# Nanobody mutations against a CRM domain

The target is a CRM domain-containing protein from Bacillota. Its site combines helical surface, adjoining loops and part of a strand.

Target sequence: MTLTGKQKRYLRSLMVTETAVIQIGKGSISDALVLQTKETLLAREVIKIKVQNNNDEDLEQLATELAEACDAHLVQIIGRNFVLYRRNSEKPKIVLPE

Starting nanobody: QVQLVESGGGLVQAGGSLRLSCAASGRGVGFYDMAWFRRAPGKEREFVAAITASGDKTYYTDSVKGRFTISRDHAKNTVSLQMNSLRPEDTAVYYCAAKDRRDENFFIWDSWGQGTRVTVSA

This is the structural model for those sequences.
Amino acid sequence: MTLTGKQKRYLRSLMVTETAVIQIGKGSISDALVLQTKETLLAREVIKIKVQNNNDEDLEQLATELAEACDAHLVQIIGRNFVLYRRNSEKPKIVLPE
Amino acid sequence: QVQLVESGGGLVQAGGSLRLSCAASGRGVGFYDMAWFRRAPGKEREFVAAITASGDKTYYTDSVKGRFTISRDHAKNTVSLQMNSLRPEDTAVYYCAAKDRRDENFFIWDSWGQGTRVTVSA
């Protein structure tokens, strides 16, 4: 595990008032979704993603698969939303607590 | 850019109530989401409650739901935290925080007050 509990709680606090920037509709994870998610993480480092109600996939499994495909950390699952984090080593925006 | 000043802290008996206030000043305060965080002795700062810039949505950490109410007064540029049914574990320094929705780093709480101490005695 590369993120501490303190770091995860910090990231969660950043996302409290945010809405999802990516919507996952019906079906499984596509290459296009993975590319979109990687690009969004590169720009923002931390993002919220919503799985629409018409998606029948197990949400935790779907979130884990997308996180792994994007080389990102799964920080939170809450309702039909989840939060991913990936540090941008060239242009970091977020300073994680020690 | 936004300056935040908390007030209303003090000593209160368990079961009692306090109302904290955060006065915000500066350019564009109406575009800021506002929050309360707290730090208990020996612990990390934790999220308590938040309210959107428009005031239409509120958020609470589980331990305070039903007891604390966050609200904002746009005319006075203040954010309040009504704390009811206080418990000794609510003892902490309470901080007002803000994030500017227009900033490129709008997801970061980058404005903070100096804090106001709340002590809840058994």

Every structure and binding verdict here comes from computation rather than experiment. Residues are numbered sequentially along each chain, without an antibody numbering scheme. All mutations are in the binder, and each mutant is built from and compared with the baseline, the best design so far.

## 1. R101A

Problem: R101, in CDR3, forms a salt bridge with target E18. Claim: R101A is predicted to bind better than the baseline. Agree or disagree?

Solution: Disagree; it ranks far worse, with no reliable pose. Alanine cannot make the salt bridge, which probably helps anchor the loop.

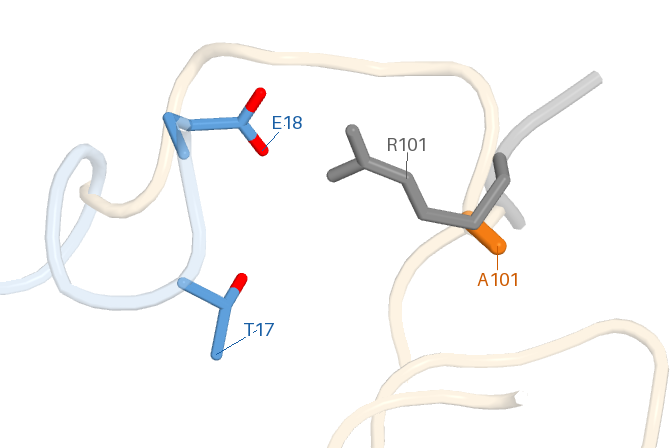
R101A overlaid on the baseline pose near target T17 and E18, with the old side chain gray, the new orange and target residues blue. Dashes in these pictures mark polar contacts in a single prediction; the description keeps to bonds found in a majority of the models.

## 2. D33T

Problem: D33, in CDR1, hydrogen-bonds to target T17 and lies near the like-charged E18. Assess whether D33T damages predicted binding.

Solution: It does, severely, leaving the pose uncertain. Threonine removes the charge, but its shorter, branched side chain may miss the hydrogen bond.

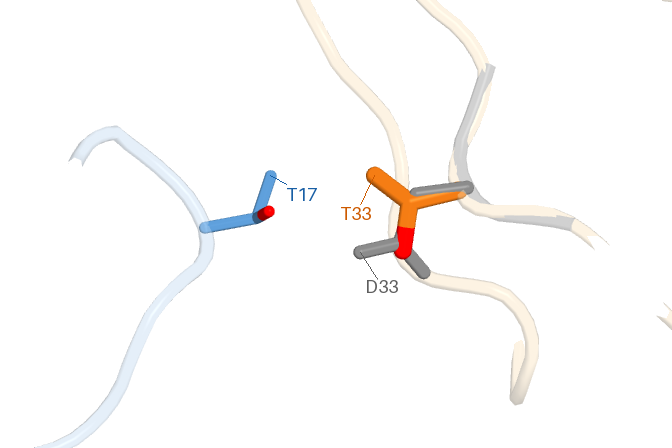
D33T overlaid on the baseline pose, beside target T17.

## 3. D33F and F106W

Problem: D33 bonds to target T17, while CDR3's F106 rests against target E18 and R44. Does D33F with F106W enhance predicted binding?

Solution: No, it greatly reduces it, and no dependable pose emerges. Lost hydrogen bonding or added bulk could be responsible.

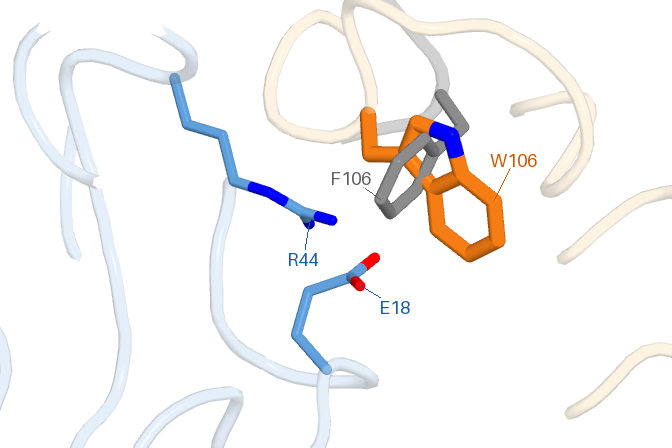
F106W overlaid on the baseline pose, beside target E18 and R44.

## 4. R101F and F107W

Problem: R101 pairs with target E18, and CDR3's F107 contacts target M15, E18, V46 and I94. Is R101F with F107W bad news?

Solution: Yes, predicted binding suffers badly, with no trustworthy pose. Losing the salt bridge may suffice, so tryptophan's effect is unclear.

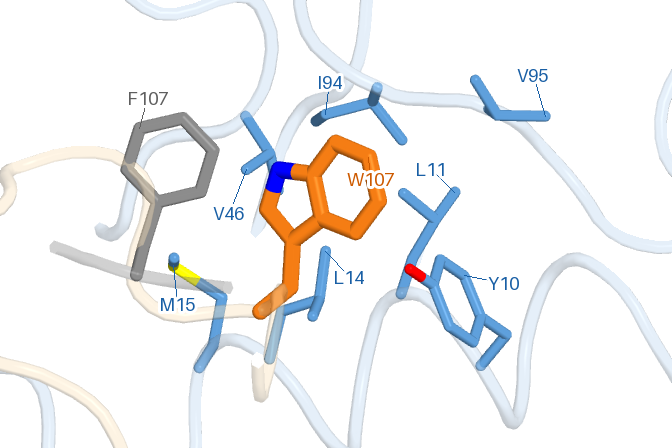
F107W overlaid on the baseline pose, near target L14, M15, V46 and I94.

## 5. W109F

Problem: W109, in CDR3, hydrogen-bonds to the target's S13 backbone and leans on L14. Where does W109F land relative to the baseline?

Solution: Far below it, without a convincing modelled pose. Phenylalanine stays aromatic but lacks the indole NH, suggesting that the hydrogen bond matters.

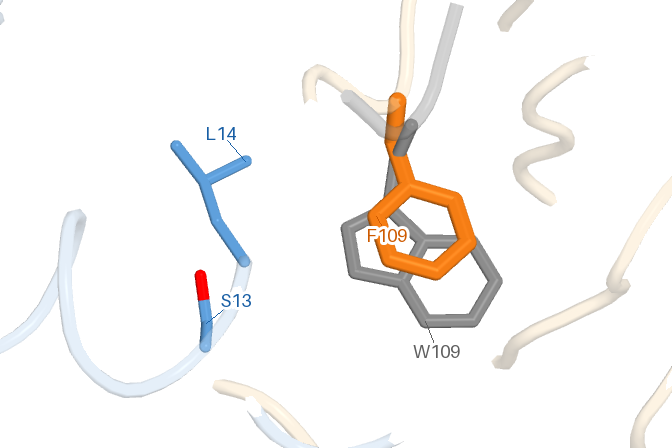
W109F beside target S13 and L14.

## 6. R101S

Problem: R101 offers a positive charge to target E18. Would R101S be expected to bind more weakly or more strongly?

Solution: Much more weakly, most likely, and its placement is uncertain. A small polar group apparently cannot replace a long, charged one.

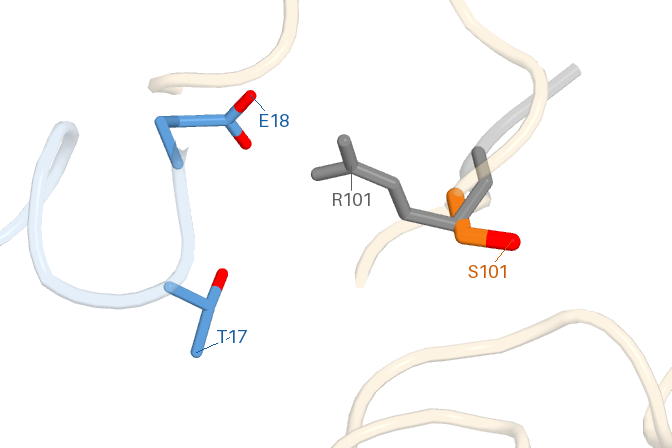
R101S overlaid on the baseline pose, near target T17 and E18.

## 7. I108L

Problem: I108, in CDR3, only grazes target L14 and K93. Claim: I108L is predicted to bind better. Agree or disagree?

Solution: Agree, and it becomes the baseline. Leucine settles against target L14, perhaps because branching farther from the backbone suits that hydrophobic surface.

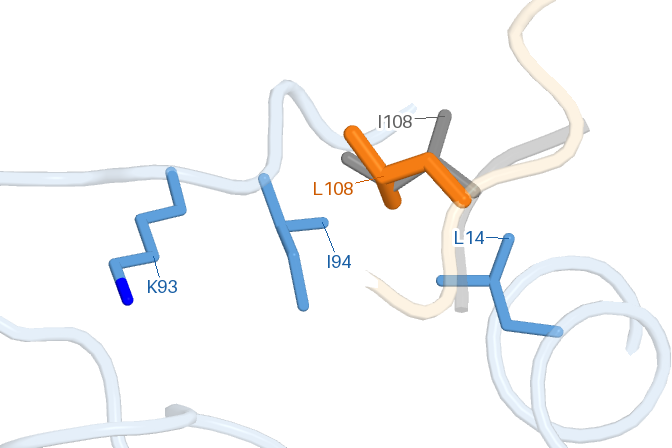
I108L near target L14, K93 and I94.

## 8. Y59I and F107A

Problem: CDR2's Y59 covers target V16 and T17; F107 now meets target L14, E18, R44, V46 and I94. Assess whether Y59I with F107A damages predicted binding.

Solution: It does, heavily, leaving no reliable pose. Alanine may be too small for the hydrophobic patch, though neither mutation is tested alone.

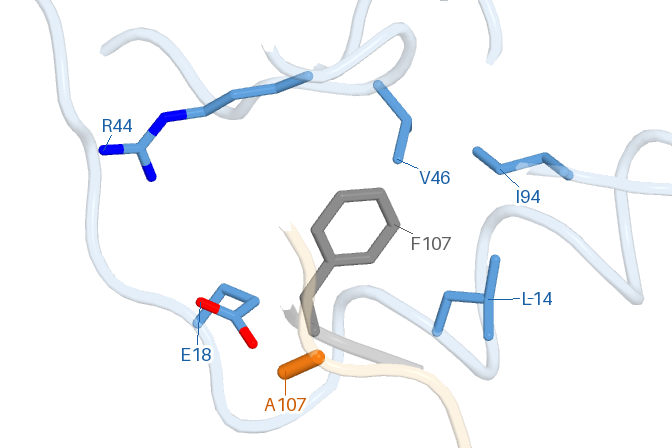
F107A near target L14, E18, R44, V46 and I94.

## 9. F106N and F107V

Problem: F106 now lacks steady target contact, while F107 spans target L14, E18, R44, V46 and I94. Does F106N with F107V enhance predicted binding?

Solution: Yes, greatly, and both carry forward. N106 brushes target E18, and V107 rests on V46 and I94. Binder D33 no longer sits close to target E18, and binder K99 loses its hydrogen bond to target T17. Smaller side chains may seat the loop better, but the credit cannot be divided.

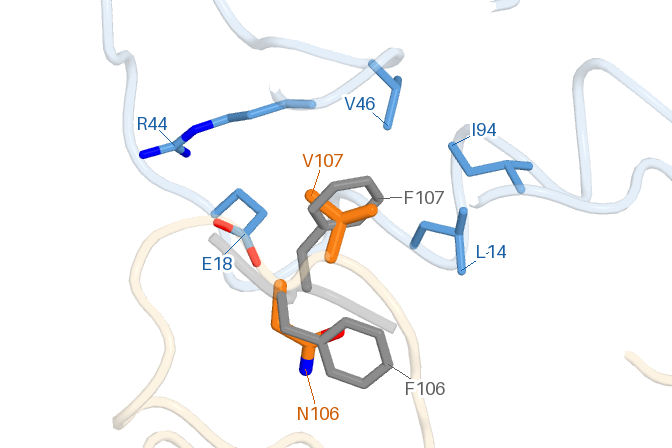
F106N and F107V near target E18, R44, V46 and I94.

## 10. N105D and L108P

Problem: CDR3's N105 lies against and hydrogen-bonds to target R44; L108 contacts target L14. Is N105D with L108P bad news?

Solution: Yes, predicted binding falls sharply. D105 forms a salt bridge with target R44 but approaches the negative E18. P108 merely skims target Y10, and binder V107 loses target I94. Proline may sacrifice packing and distort the loop.

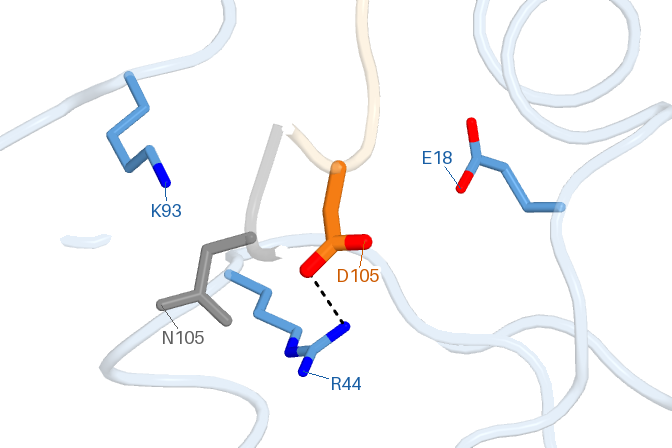
N105D near target E18, R44 and K93.

## 11. A50Y and E104L

Problem: CDR2's A50 scarcely reaches target V16 and T17; CDR3's E104 hydrogen-bonds through its backbone to target R44. Where does A50Y with E104L land?

Solution: Far below the baseline in the prediction. L104 keeps the backbone bond and Y50 meets target T17. Among other shifts, binder D33 loses its bond to T17 and binder V107 leaves target I94. Tyrosine may crowd the interface.

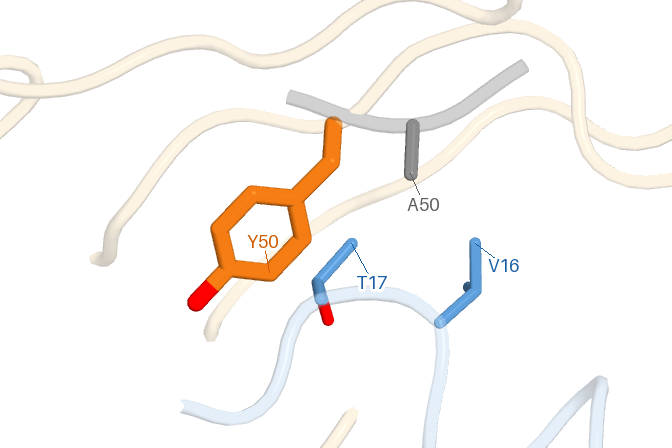
A50Y beside target V16 and T17.

## 12. N105E and W109S

Problem: N105 bonds to target R44; W109 bonds to the target's S13 backbone and touches L14 and T17. Would N105E with W109S bind more weakly or more strongly?

Solution: Much more weakly, by prediction, with no settled pose. Given W109F, losing tryptophan is a plausible cause.

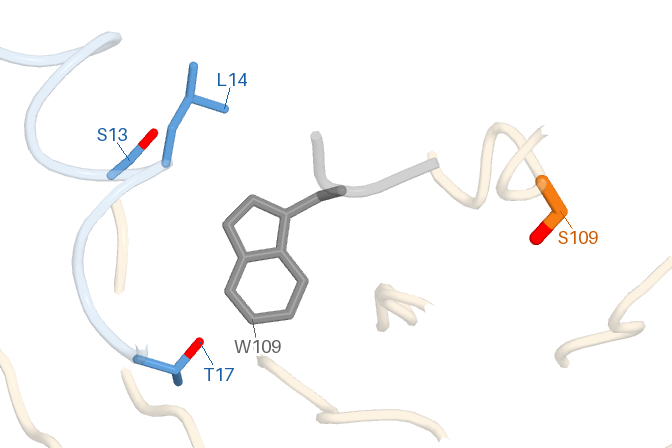
W109S overlaid on the baseline pose, near target S13, L14 and T17.

## 13. A50M

Problem: A50 makes only glancing contact with target V16 and T17. Claim: A50M is predicted to bind better. Agree or disagree?

Solution: Disagree; it ranks far worse. Binder M50 and F47 gain contact with target T17, but the binder loses D33's bond to T17, F37's contact with S13 and V107's with I94. As with tyrosine, bulk here seems to displace other contacts.

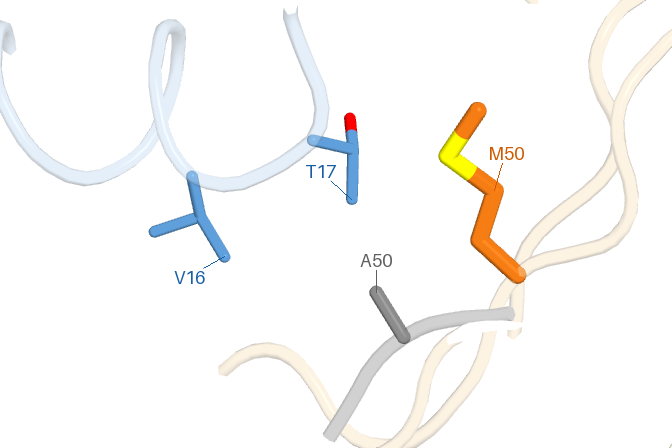
A50M beside target V16 and T17.

## 14. N105D

Problem: N105 touches and hydrogen-bonds to target R44. Assess whether N105D alone damages predicted binding.

Solution: It doesn't; predicted binding is stable, and the baseline stays. D105 still touches target R44, trading the hydrogen bond for a salt bridge of apparently similar worth. This points to L108P as the trouble in mutant 10.

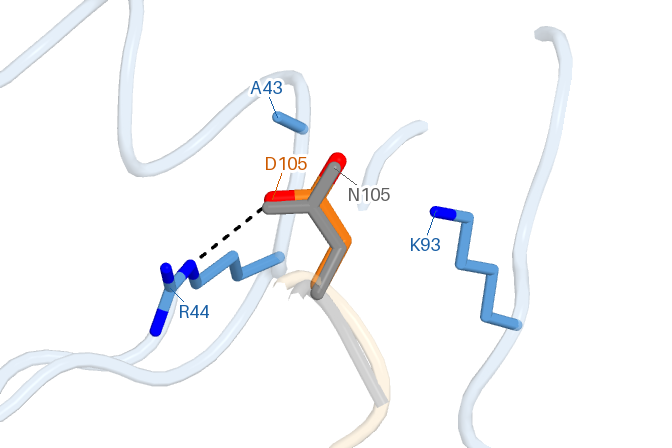
N105D near target A43, R44 and K93.

## 15. Y59F and L108F

Problem: Y59 rests on target V16 and T17, and L108 on target L14. Does Y59F with L108F enhance predicted binding?

Solution: No, it is about unchanged, and neither mutation is kept. F59 retains both contacts, while F108 reaches target L14 and I94. Elsewhere, gains and losses may cancel: for example, binder K99 regains its bond to target T17, while binder W109 leaves target L14.

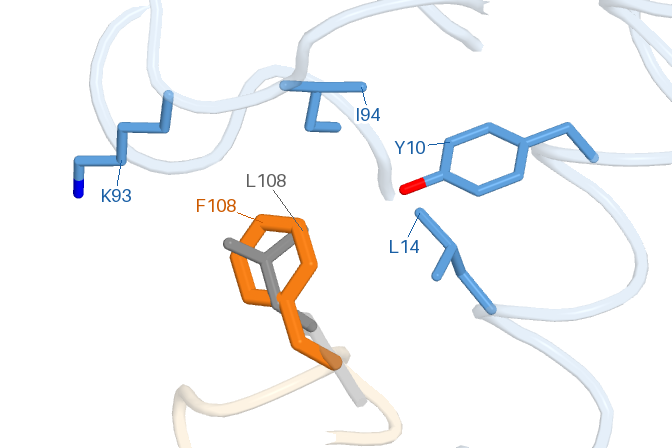
L108F near target Y10, L14, K93 and I94.

## 16. D33N

Problem: D33 touches and hydrogen-bonds to target T17. Is D33N bad news?

Solution: No, the prediction is neutral, and D33 stays. Asparagine keeps the hydrogen bond, suggesting that shape and bonding matter more here than charge.

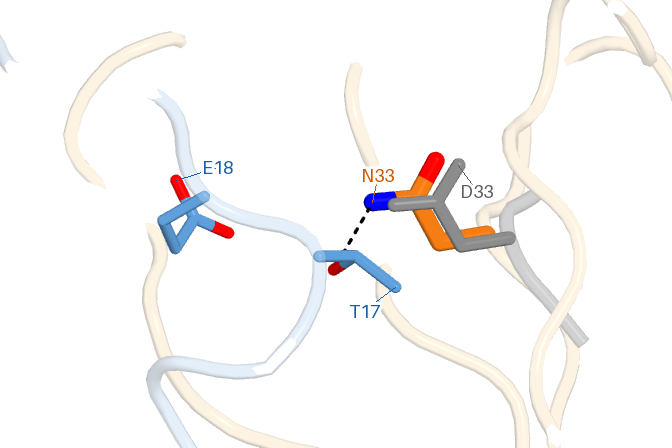
D33N beside target T17 and E18.

## 17. Y59E and R101K

Problem: Y59 contacts target V16 and T17, and R101 pairs with target E18. Where does Y59E with R101K land?

Solution: Above the baseline in the prediction, so both carry forward. E59 touches only target V16, K101 preserves the salt bridge, and binder D33 again lies near target E18. These contacts do not explain the gain or show which mutation supplies it.

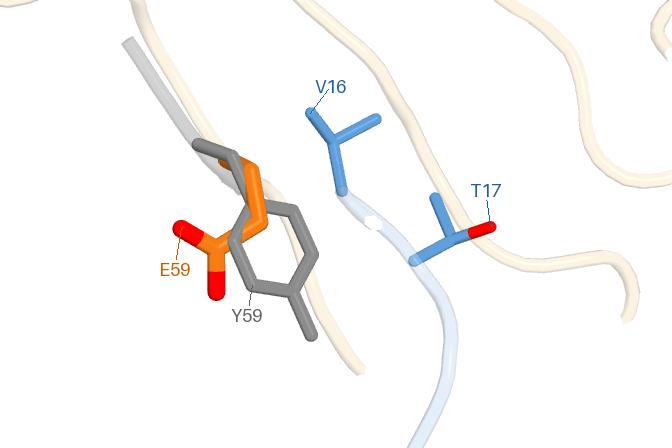
Y59E beside target V16 and T17.

## 18. K99F

Problem: CDR3's K99 hydrogen-bonds to the target's L14 backbone and forms a salt bridge with E18. Would K99F be expected to bind more weakly or more strongly?

Solution: Much more weakly, and no credible pose remains, probably because phenylalanine can make neither interaction.

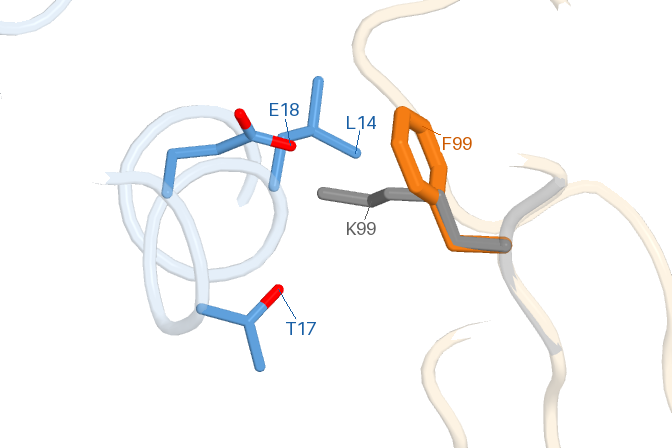
K99F overlaid on the baseline pose, near target L14, T17 and E18.

## 19. L108G

Problem: L108 now nestles against target L14 and I94. Claim: L108G is predicted to bind better. Agree or disagree?

Solution: Disagree; it ranks far worse. G108 hardly reaches target Y10 and L14, and the pose shifts. Binder F47 and W109 gain contacts with target S13, while binder E104 and N105 release target R44. Leucine's packing probably steadies the loop.

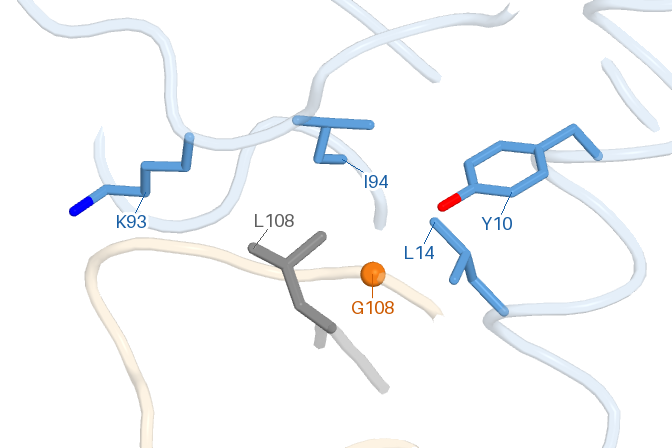
L108G near target Y10, L14, K93 and I94.

## What this target wants

The best design carries Y59E, R101K, F106N, F107V and I108L. It ranks far above the start, with a confidently predicted interface.

Final sequence: QVQLVESGGGLVQAGGSLRLSCAASGRGVGFYDMAWFRRAPGKEREFVAAITASGDKTEYTDSVKGRFTISRDHAKNTVSLQMNSLRPEDTAVYYCAAKDKRDENNVLWDSWGQGTRVTVSA

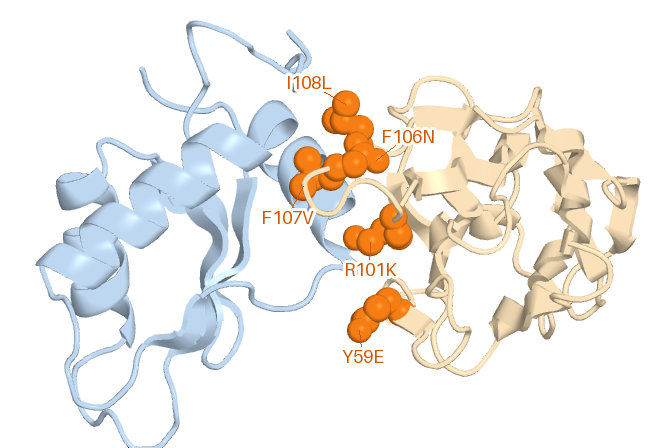
The final complex, with the target pale blue, the binder pale orange and side chains that differ from the start as orange spheres.

The predictions favor positive side chains at binder positions 99 and 101, facing target E18, and tryptophan at 109, bonding to the target's S13 backbone. Aspartate or asparagine serves at binder 33, against target T17, and at 105, against target R44.

The target's hydrophobic L14, V46 and I94 are well matched by binder L108 and V107, the latter tested only alongside N106. Binder position 59 accepts tyrosine, phenylalanine or glutamate against target V16 in the combinations tried. Framework residues F37, E44 and F47 contact target S13, K6/R9 and V16 respectively, but go untested.

The predictions disfavor bulk at binder position 50, threonine at 33, glycine or probably proline at 108, replacing W109, and removing either positive charge beside target E18.